Researcher: The target is ATP synthase subunit delta from Bacteroidota. Its helices present hydrophobic side chains among charged and polar ones, so how does a nanobody cover the greasy surface while satisfying its neighbours?

The target sequence: MNEGLIASRYAGALLQYAIEHHADTDLYHMMKQVADCYLNVPDLGRTFGNWTLDTEKRKALFLDLFPGYNPQSLDVLSNFLDLLIRQRRENAMHSVSLQYADKYRDRHGIIYGVFTTTLPPDDGLLEKIRNLLNPGNPEKVELEWKEDPDLIGGFTLTLGMNEWDASLRTRLREVGKSYGLKEFY

The starting nanobody: QVQLQESGGGLVQAGGSLRLSCAASGTTLRDGAMGWYRQAPGKEREFVAAIFMKVFKFYADSVKGRFTISRDNAKNTVYLQMNSLKPEDTAVYYCAVGDDLVDDDDYVKYWGQGTQVTVSS

A model of the two together, with the target as the first chain:
């Protein structure tokens, strides 16, 4: 059984269910936050998969993150968590959250990128990048900013598997390679 | 005990449409999944689509966007609308009820008799 395929099918089912209940955008924001929680809370997956914990307690791991959402969107998430628990697919939740976000973006024509700099980016630069990536629809470009002090200056931009590196760190490395200087490698 | 009666199969030209129906008797769909598998000649039976908890709809990648599973709760009947049919969709289509109908057929409890779908070029 292919676990990636299973998670993809669950994410697709969630997206369709959320669309039918006018909650797909709310679930997009929720699933991005859930994915982030898996990165920042190492035991989240083990706790959600712990069958000795009460079902409502396990669901609260996620539902309590979103107290400001409307009840219909929370019901969609709650019912989906029930599905995962019932089917014993709790271990798929992280992959489902990531794949839901990807499927949502594909459906809505949203380009997603990670923009990495040493300092918070200038709004003018961001808007220029958005217009380059999606001419006519720059509002459909989502750039997540990340800080990397080791860039020295400039930026990198990651879109899926592609990376555009305009950092001073890389330029110094290219100059160092050109002159055989190990310090710049 | 559960009895499953399929209908709606037949011969259709490529690009055409068919709608399969599966009426269930002797049980409810409240706790299980109901769905469709298919078997082409010389191949293993493969997952097509399923509906869980009456609301969550699952599809194989090969049919997503072309096939739609739906349910009529009053008739205890599940439908498979098949659009943009291709010759490779030619198979016997089986209605299935079980606890887990997401991939392998290992967890299917009840099978229908099957209905032939033939898509000509």
């Amino acid at each position: 059984m292919n676990e990636g395929l299973i998670a993809s099918r669950y994410a697709g089912a969630l997206l369709q269910y959320a669309i039918e209940h006018h909650a797909d955008t709310d679930l997009y924001h929720m699933m991005k936050q859930v994915a982030d929680c898996y990165l920042n809370v190492p035991d989240l997956g083990r706790t959600f998969g712990n069958w000795t914990l009460d079902t409502e307690k396990r669901k609260a791991l996620f539902l309590d993150l979103f107290p400001g959402y409307n009840p219909q969107s929370l019901d969609v998430l709650s019912n989906f968590l029930d599905l995962l628990i019932r089917q014993r697919r709790e271990n798929a939740m992280h992959s489902v959250s990531l794949q839901y976000a990807d499927k949502y973006r594909d459906r809505h024509g949203i380009i997603y990128g990670v923009f990495t700099t040493t300092l918070p980016p200038d709004d003018g630069l961001l808007e220029k990048i958005r217009n380059l990536l999606n001419p006519g629809n720059p509002e459909k470009v989502e750039l997540e900013w990340k800080e990397d002090p080791d860039l020295i200056g400039g930026f990198t931009l990651t879109l899926g598997m592609n990376e555009w590196d305009a950092s001073l760190r890389t330029r110094l490395r290219e100059v160092g390679k050109s002159y055989g200087l190990k310090e710049f490698y | 005990q559960v009895q499953l009666q399929e209908s709606g199969g037949g011969l259709v030209q490529a690009g055409g449409s068919l709608r399969l129906s599966c009426a269930a008797s002797g049980t409810t769909l409240r706790d299980g999944a109901m769905g469709w598998y298919r078997q082409a000649p010389g191949k293993e039976r493969e997952f097509v689509a399923a509906i869980f908890m009456k609301v969550f709809k699952f599809y194989a990648d090969s049919v997503k966007g072309r096939f739609t599973i739906s349910r009529d709760n009053a008739k205890n009947t599940v439908y498979l609308q098949m659009n943009s049919l291709k010759p490779e969709d030619t198979a016997v289509y089986y209605c299935a009820v079980g606890d887990d109908l997401v991939d392998d057929d290992d967890y299917v409890k009840y099978w229908g008799q099957g209905t032939q779908v033939t898509v000509s070029s």

Modeller: The structures and outcomes here are all predicted, and none is measured. Numbering runs sequentially along each chain, without an antibody scheme. The nanobody's CDR2 lies across the target's A13, Y17 and L83, while CDR3 reaches the target's R9, Q87 and R89. Every mutation is in the binder, and each variant is compared with the incumbent, the best design so far.

Researcher: In CDR3, V102 rests against the target's I6, R9 and Y10, with a backbone hydrogen bond to R9. What does V102->I do?

Modeller: The modelled interface improves, and this becomes the incumbent. Isoleucine keeps the hydrogen bond and the contacts with I6 and Y10, though it packs less against R9. The binder's D103 switches its salt bridge from the target's R9 to R89. The extra carbon may fit this hydrophobic patch better.

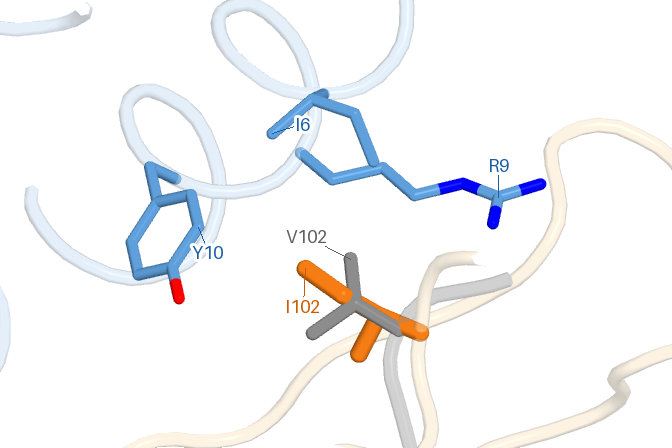
V102->I beside the target's I6, R9 and Y10, with the old side chain gray, the new one orange and target residues blue. Each close-up shows one of several predicted models, with close polar atoms joined by dashes; the description keeps to bonds found in a majority of the models.

Researcher: M53 in CDR2 leans on the target's L83 and R86. How about M53->F?

Modeller: It is disfavored by the calculation, so methionine stays. Phenylalanine touches the same residues, leaving the loss unexplained by contacts. A rigid ring may adapt less well than a flexible chain.

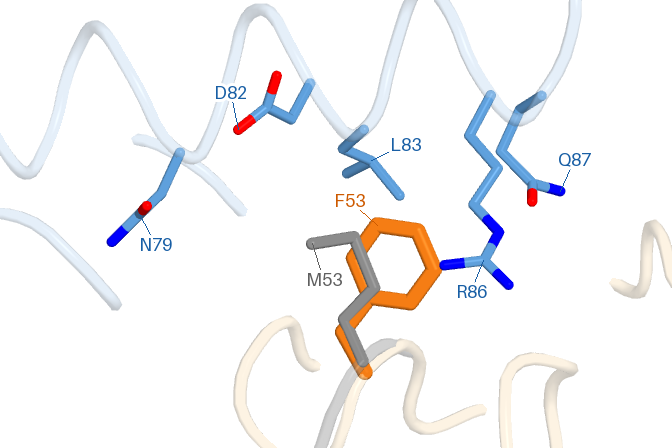
M53->F with the target's N79, D82, L83, R86 and Q87.

Researcher: What about V55->G with D106->S? V55 in CDR2 contacts the target's Y17, and D106 in CDR3 has no lasting partner.

Modeller: The calculation favors the pair, and both join I102 in the incumbent. G55 only grazes the target's Y17 and E20, and S106 stays clear. The binder's K54 gains a hydrogen bond to the target's N79, and its F56 reaches L14, while M53 loses its packing. Removing valine's bulk may let CDR2 settle differently, but neither mutation can be credited alone.

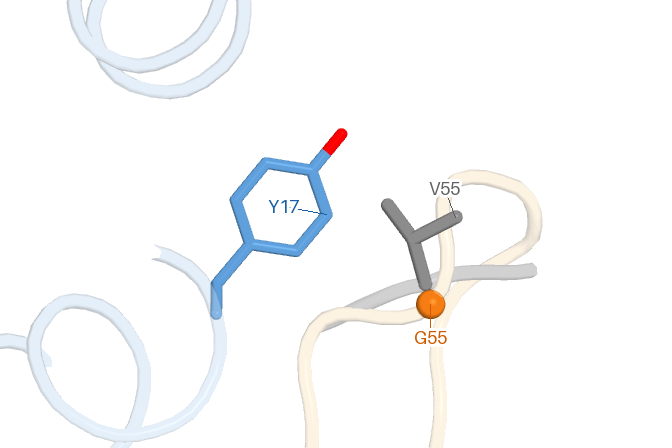
V55->G next to the target's Y17.

Researcher: F56 in CDR2 now nestles among the target's A13, L14, Y17, N79, F80 and L83. D99 in CDR3 bonds through its backbone to the target's Q87. What follows from F56->V with D99->E?

Modeller: The modelled interface deteriorates, and neither is kept. E99 preserves the backbone bond, but V56 reaches only Y17 and L83, and the binder's K54 loses its bond to the target's N79. An underfilled pocket is the likelier cause, though the pairing prevents certainty.

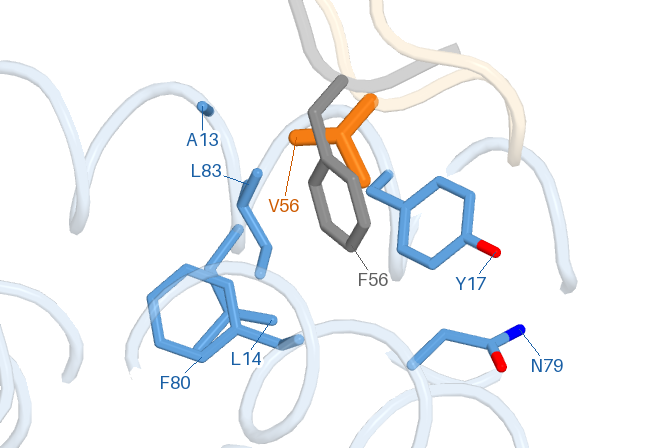
F56->V amid the target's A13, L14, Y17, N79, F80 and L83.

Researcher: Neither G32 in CDR1 nor L101 in CDR3 has a persistent contact with the target. How do G32->Y and L101->V fare?

Modeller: The calculation is indifferent, so the incumbent stands. Neither new side chain finds the target. The salt bridge to the target's R86 passes from the binder's D31 to D99, and I102 loses its backbone bond, with no evident net effect.

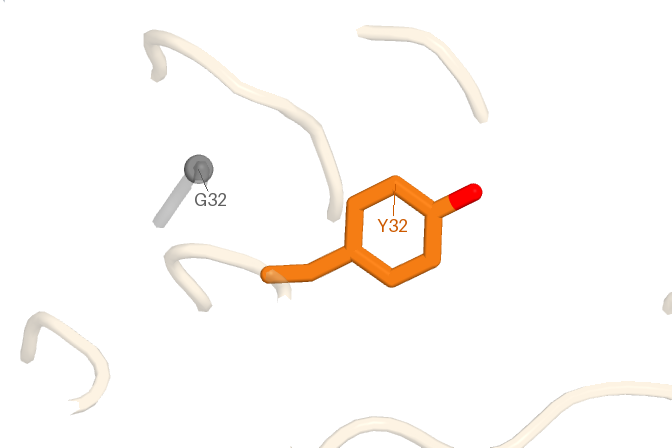
G32->Y, with no target residue near enough to draw.

Researcher: Take F56->W with I102->L. F56 occupies the pocket around the target's L14 and F80, and I102 meets the target's R9 and Y10.

Modeller: The variant comes out level and is not adopted. Both replacements keep their predecessors' contacts, although the binder's F52 and F58 slip off the target's L83. The pocket seems to accept a larger aromatic ring, at least alongside L102.

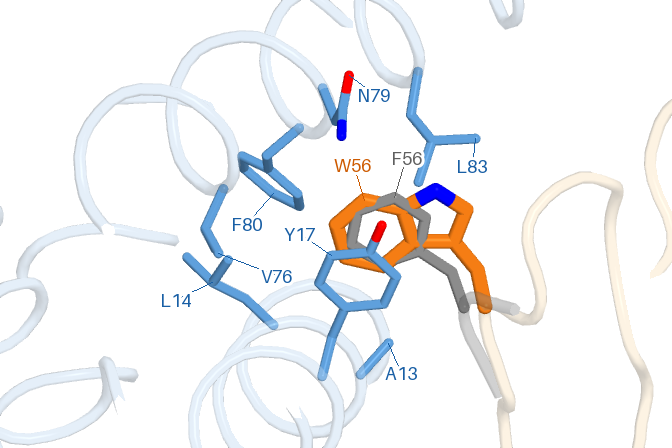
F56->W among the target's A13, L14, Y17, V76, N79, F80 and L83.

Researcher: K57 in CDR2 lies against the target's Q16 and forms a salt bridge with E20. And K57->T?

Modeller: The modelled interface holds steady, and lysine remains. Threonine merely brushes the target's A13 and Q16, and the bridge is gone. That ion pair may be worth little, since water competes for surface charges, or new packing by the binder's M53 and K54 may compensate.

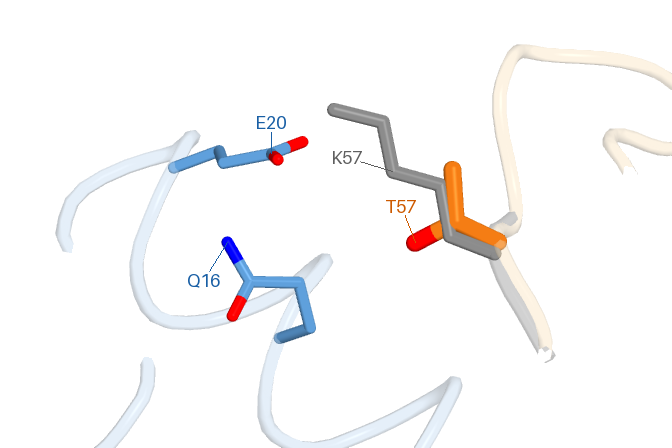
K57->T near the target's Q16 and E20.

Researcher: K54 in CDR2 touches and hydrogen-bonds to the target's N79, while D105 in CDR3 has no regular partner. What comes of K54->A with D105->E?

Modeller: The pair is neither favored nor disfavored, so the incumbent is unchanged. A54 gives up N79 but bonds through its backbone to the target's Y17, and E105 makes no consistent contact. The target's R9 trades its bond with the binder's I102 for bonds with Y59 and D61. These exchanges may roughly cancel.

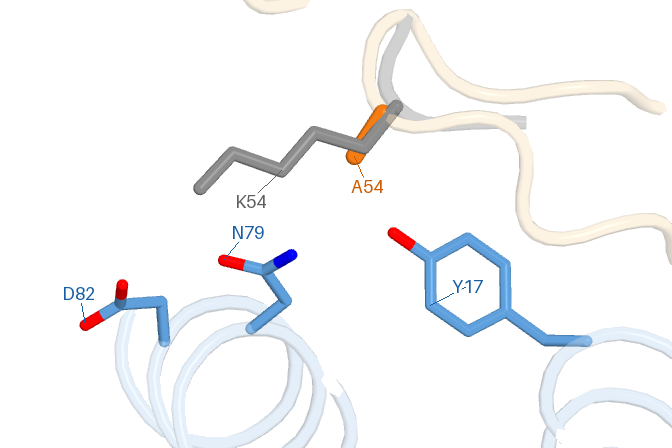
K54->A with the target's Y17, N79 and D82.

Researcher: Consider F56->Y alone, where phenylalanine sits between the target's A13, L14, Y17, N79, F80 and L83.

Modeller: The calculation disfavors it, and phenylalanine stays. Tyrosine retains all that packing and adds hydrogen bonds to the target's N79 and the backbone of V76 and F80. However, the binder's K54 loses N79 and its D31 loses the bridge to R86. Burying a hydroxyl probably costs more in shed water and displaced neighbours than the new bonds repay.

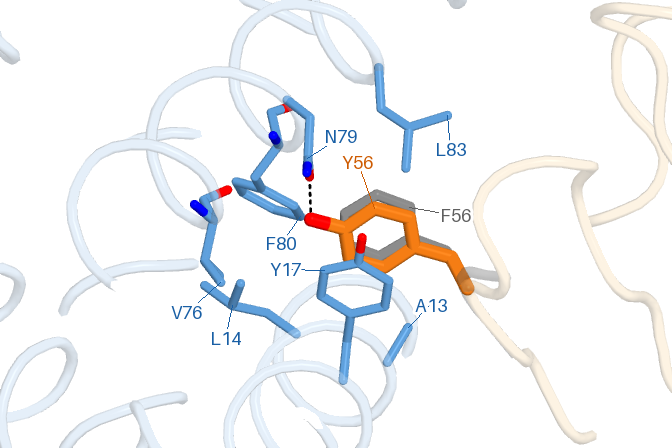
F56->Y surrounded by the target's A13, L14, Y17, V76, N79, F80 and L83.

Researcher: Suppose K54->A is paired with L101->V. The lysine bonds to the target's N79, and the leucine makes no stable contact.

Modeller: There is no appreciable change, and neither is carried forward. A54 again makes a backbone bond to the target's Y17, V101 stays out of contact, and the bonds around the target's R9 reshuffle. In both pairings, the lysine's bond to N79 looks replaceable.

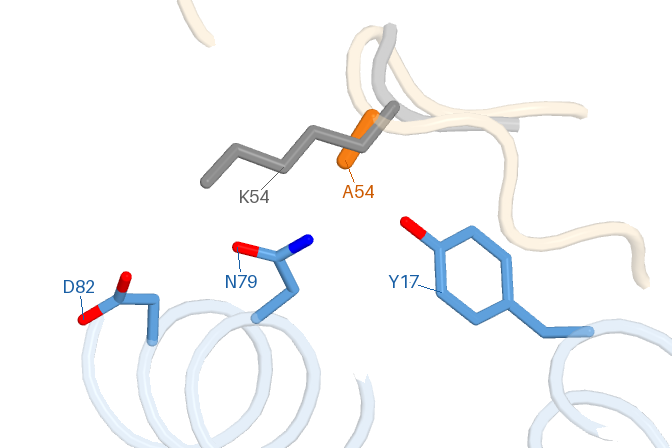
K54->A, from the variant with L101->V, beside the target's Y17, N79 and D82.

Researcher: What about F56->P with Y59->F, both in CDR2? F56 fills its pocket, while Y59 only skims the target's R9 and Q16.

Modeller: The modelled interface deteriorates sharply, and the incumbent stays. F59 is as peripheral as the tyrosine, but P56 keeps only the target's Y17 and L83. Proline probably leaves the pocket largely empty and may also distort the loop, though a contribution from F59 cannot be excluded.

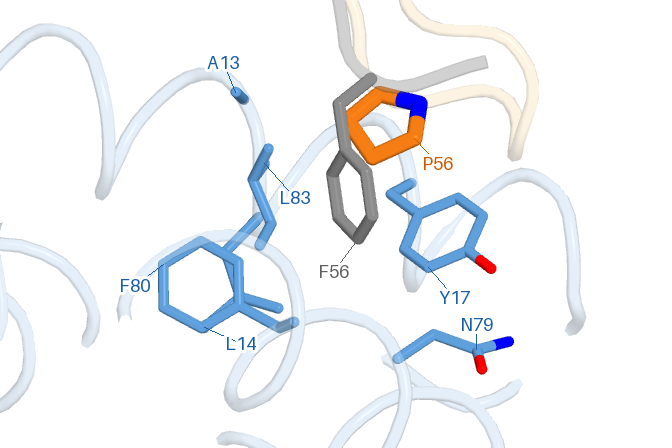
F56->P with the target's A13, L14, Y17, N79, F80 and L83.

Researcher: D31 in CDR1 lies against the target's R86 in a salt bridge. D103 in CDR3 bridges to the target's R89 and touches I6. How do D31->N and D103->S compare?

Modeller: They leave the prediction about where it is, so both aspartates remain. N31 still contacts R86, and S103 hydrogen-bonds to R89. Neutral polar groups appear to be adequate partners for these arginines.

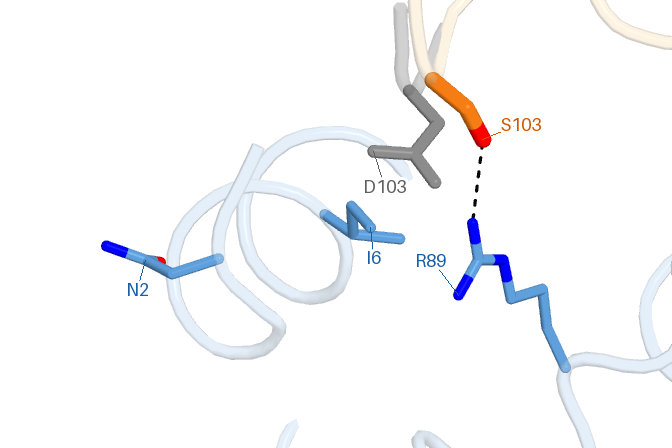
D103->S near the target's N2, I6 and R89.

Researcher: K109 in CDR3 has no sustained contact with the target. What happens with K109->D?

Modeller: The calculation shows no preference, and lysine is retained. Aspartate also makes no contact, so the reversed charge is presumably too remote to matter.

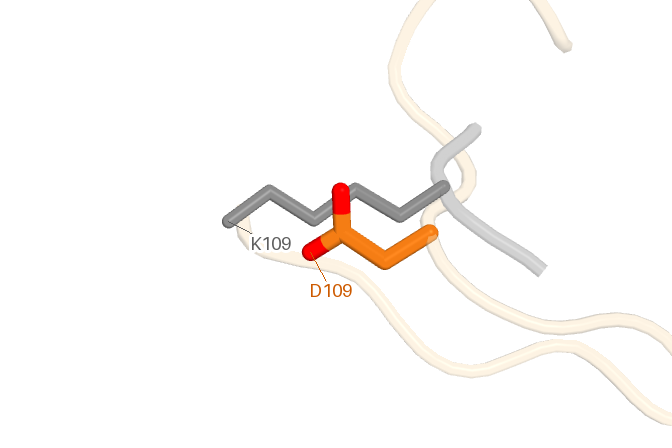
K109->D, with no target residue within drawing range.

Researcher: G55 in CDR2 sits at the fringe of the target's Y17 and E20. And G55->S?

Modeller: The modelled interface is comparable, and glycine stays. Serine just grazes Y17. The binder's M53 regains the target's L83 and R86, while F56 loses L14. Glycine's special flexibility seems unnecessary here, since another small residue serves.

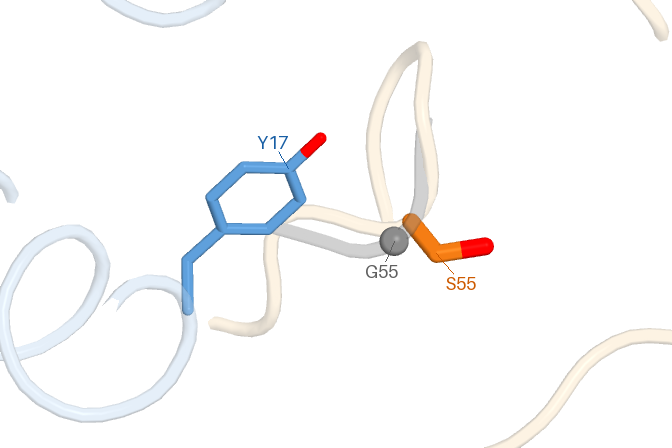
G55->S beside the target's Y17.

Researcher: F52 in CDR2 covers the target's L83 and Q87, and D99 in CDR3 has its backbone bond to Q87. What about F52->R with D99->T?

Modeller: This variant is disfavored and set aside. R52 keeps both contacts and adds a hydrogen bond to Q87, T99 keeps the backbone bond, and the binder's F56 loses the target's L14. A positive charge may sit poorly against L83 and near the target's arginines. Removing aspartate could worsen that, so the blame cannot be separated.

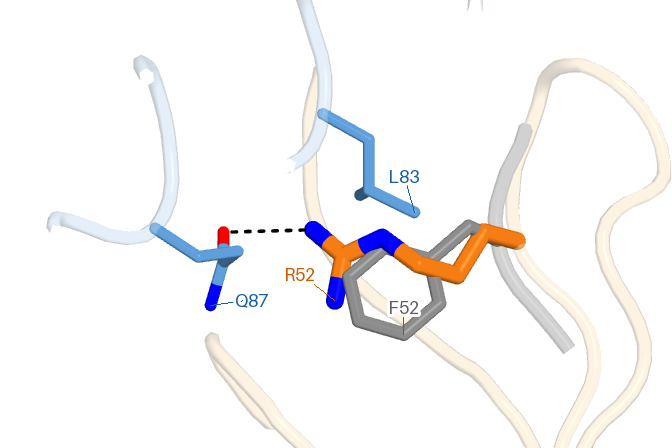
F52->R against the target's L83 and Q87.

Researcher: Which design comes out best overall?

Modeller: The one carrying V102->I, V55->G and D106->S. It is favored over the start, and its interface is predicted with confidence, though real binding remains unknown.

Its sequence: QVQLQESGGGLVQAGGSLRLSCAASGTTLRDGAMGWYRQAPGKEREFVAAIFMKGFKFYADSVKGRFTISRDNAKNTVYLQMNSLKPEDTAVYYCAVGDDLIDDDSYVKYWGQGTQVTVSS

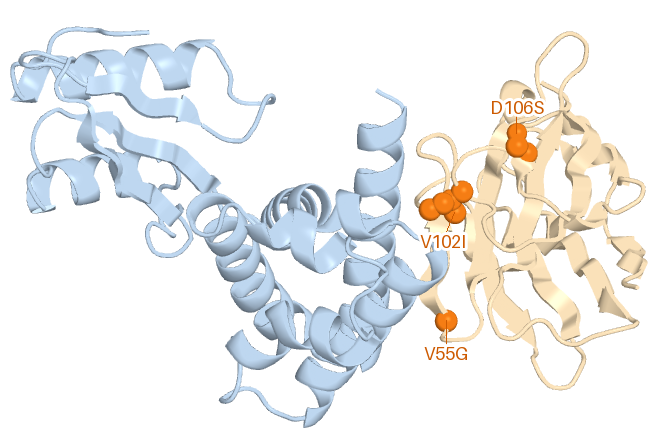
The whole final complex, with the target pale blue, the binder pale orange and side chains that differ from the start as orange spheres.

Researcher: So what does this target want from a binder?

Modeller: The predictions favor a hydrophobic core, with the binder's F56 seated among the target's A13, L14, Y17, F80 and L83. The binder's F52 and F58 flank it on L83, although F58 is never varied. Tryptophan appears tolerated at 56, whereas tyrosine is disfavored, as are the variants containing valine or proline there.

Elsewhere on the binder, the predictions favor isoleucine over valine at 102, against the target's Y10, with leucine apparently acceptable. They favor methionine over phenylalanine at 53, and a small residue at 55, with the caveat that this gain comes together with S106. The charged side chains at 31, 54, 57 and 103 look negotiable. What to avoid, on these predictions, is shrinking the anchor at 56 or adding a hydroxyl to its ring, and probably placing a charge at 52, even when the substitution brings new hydrogen bonds.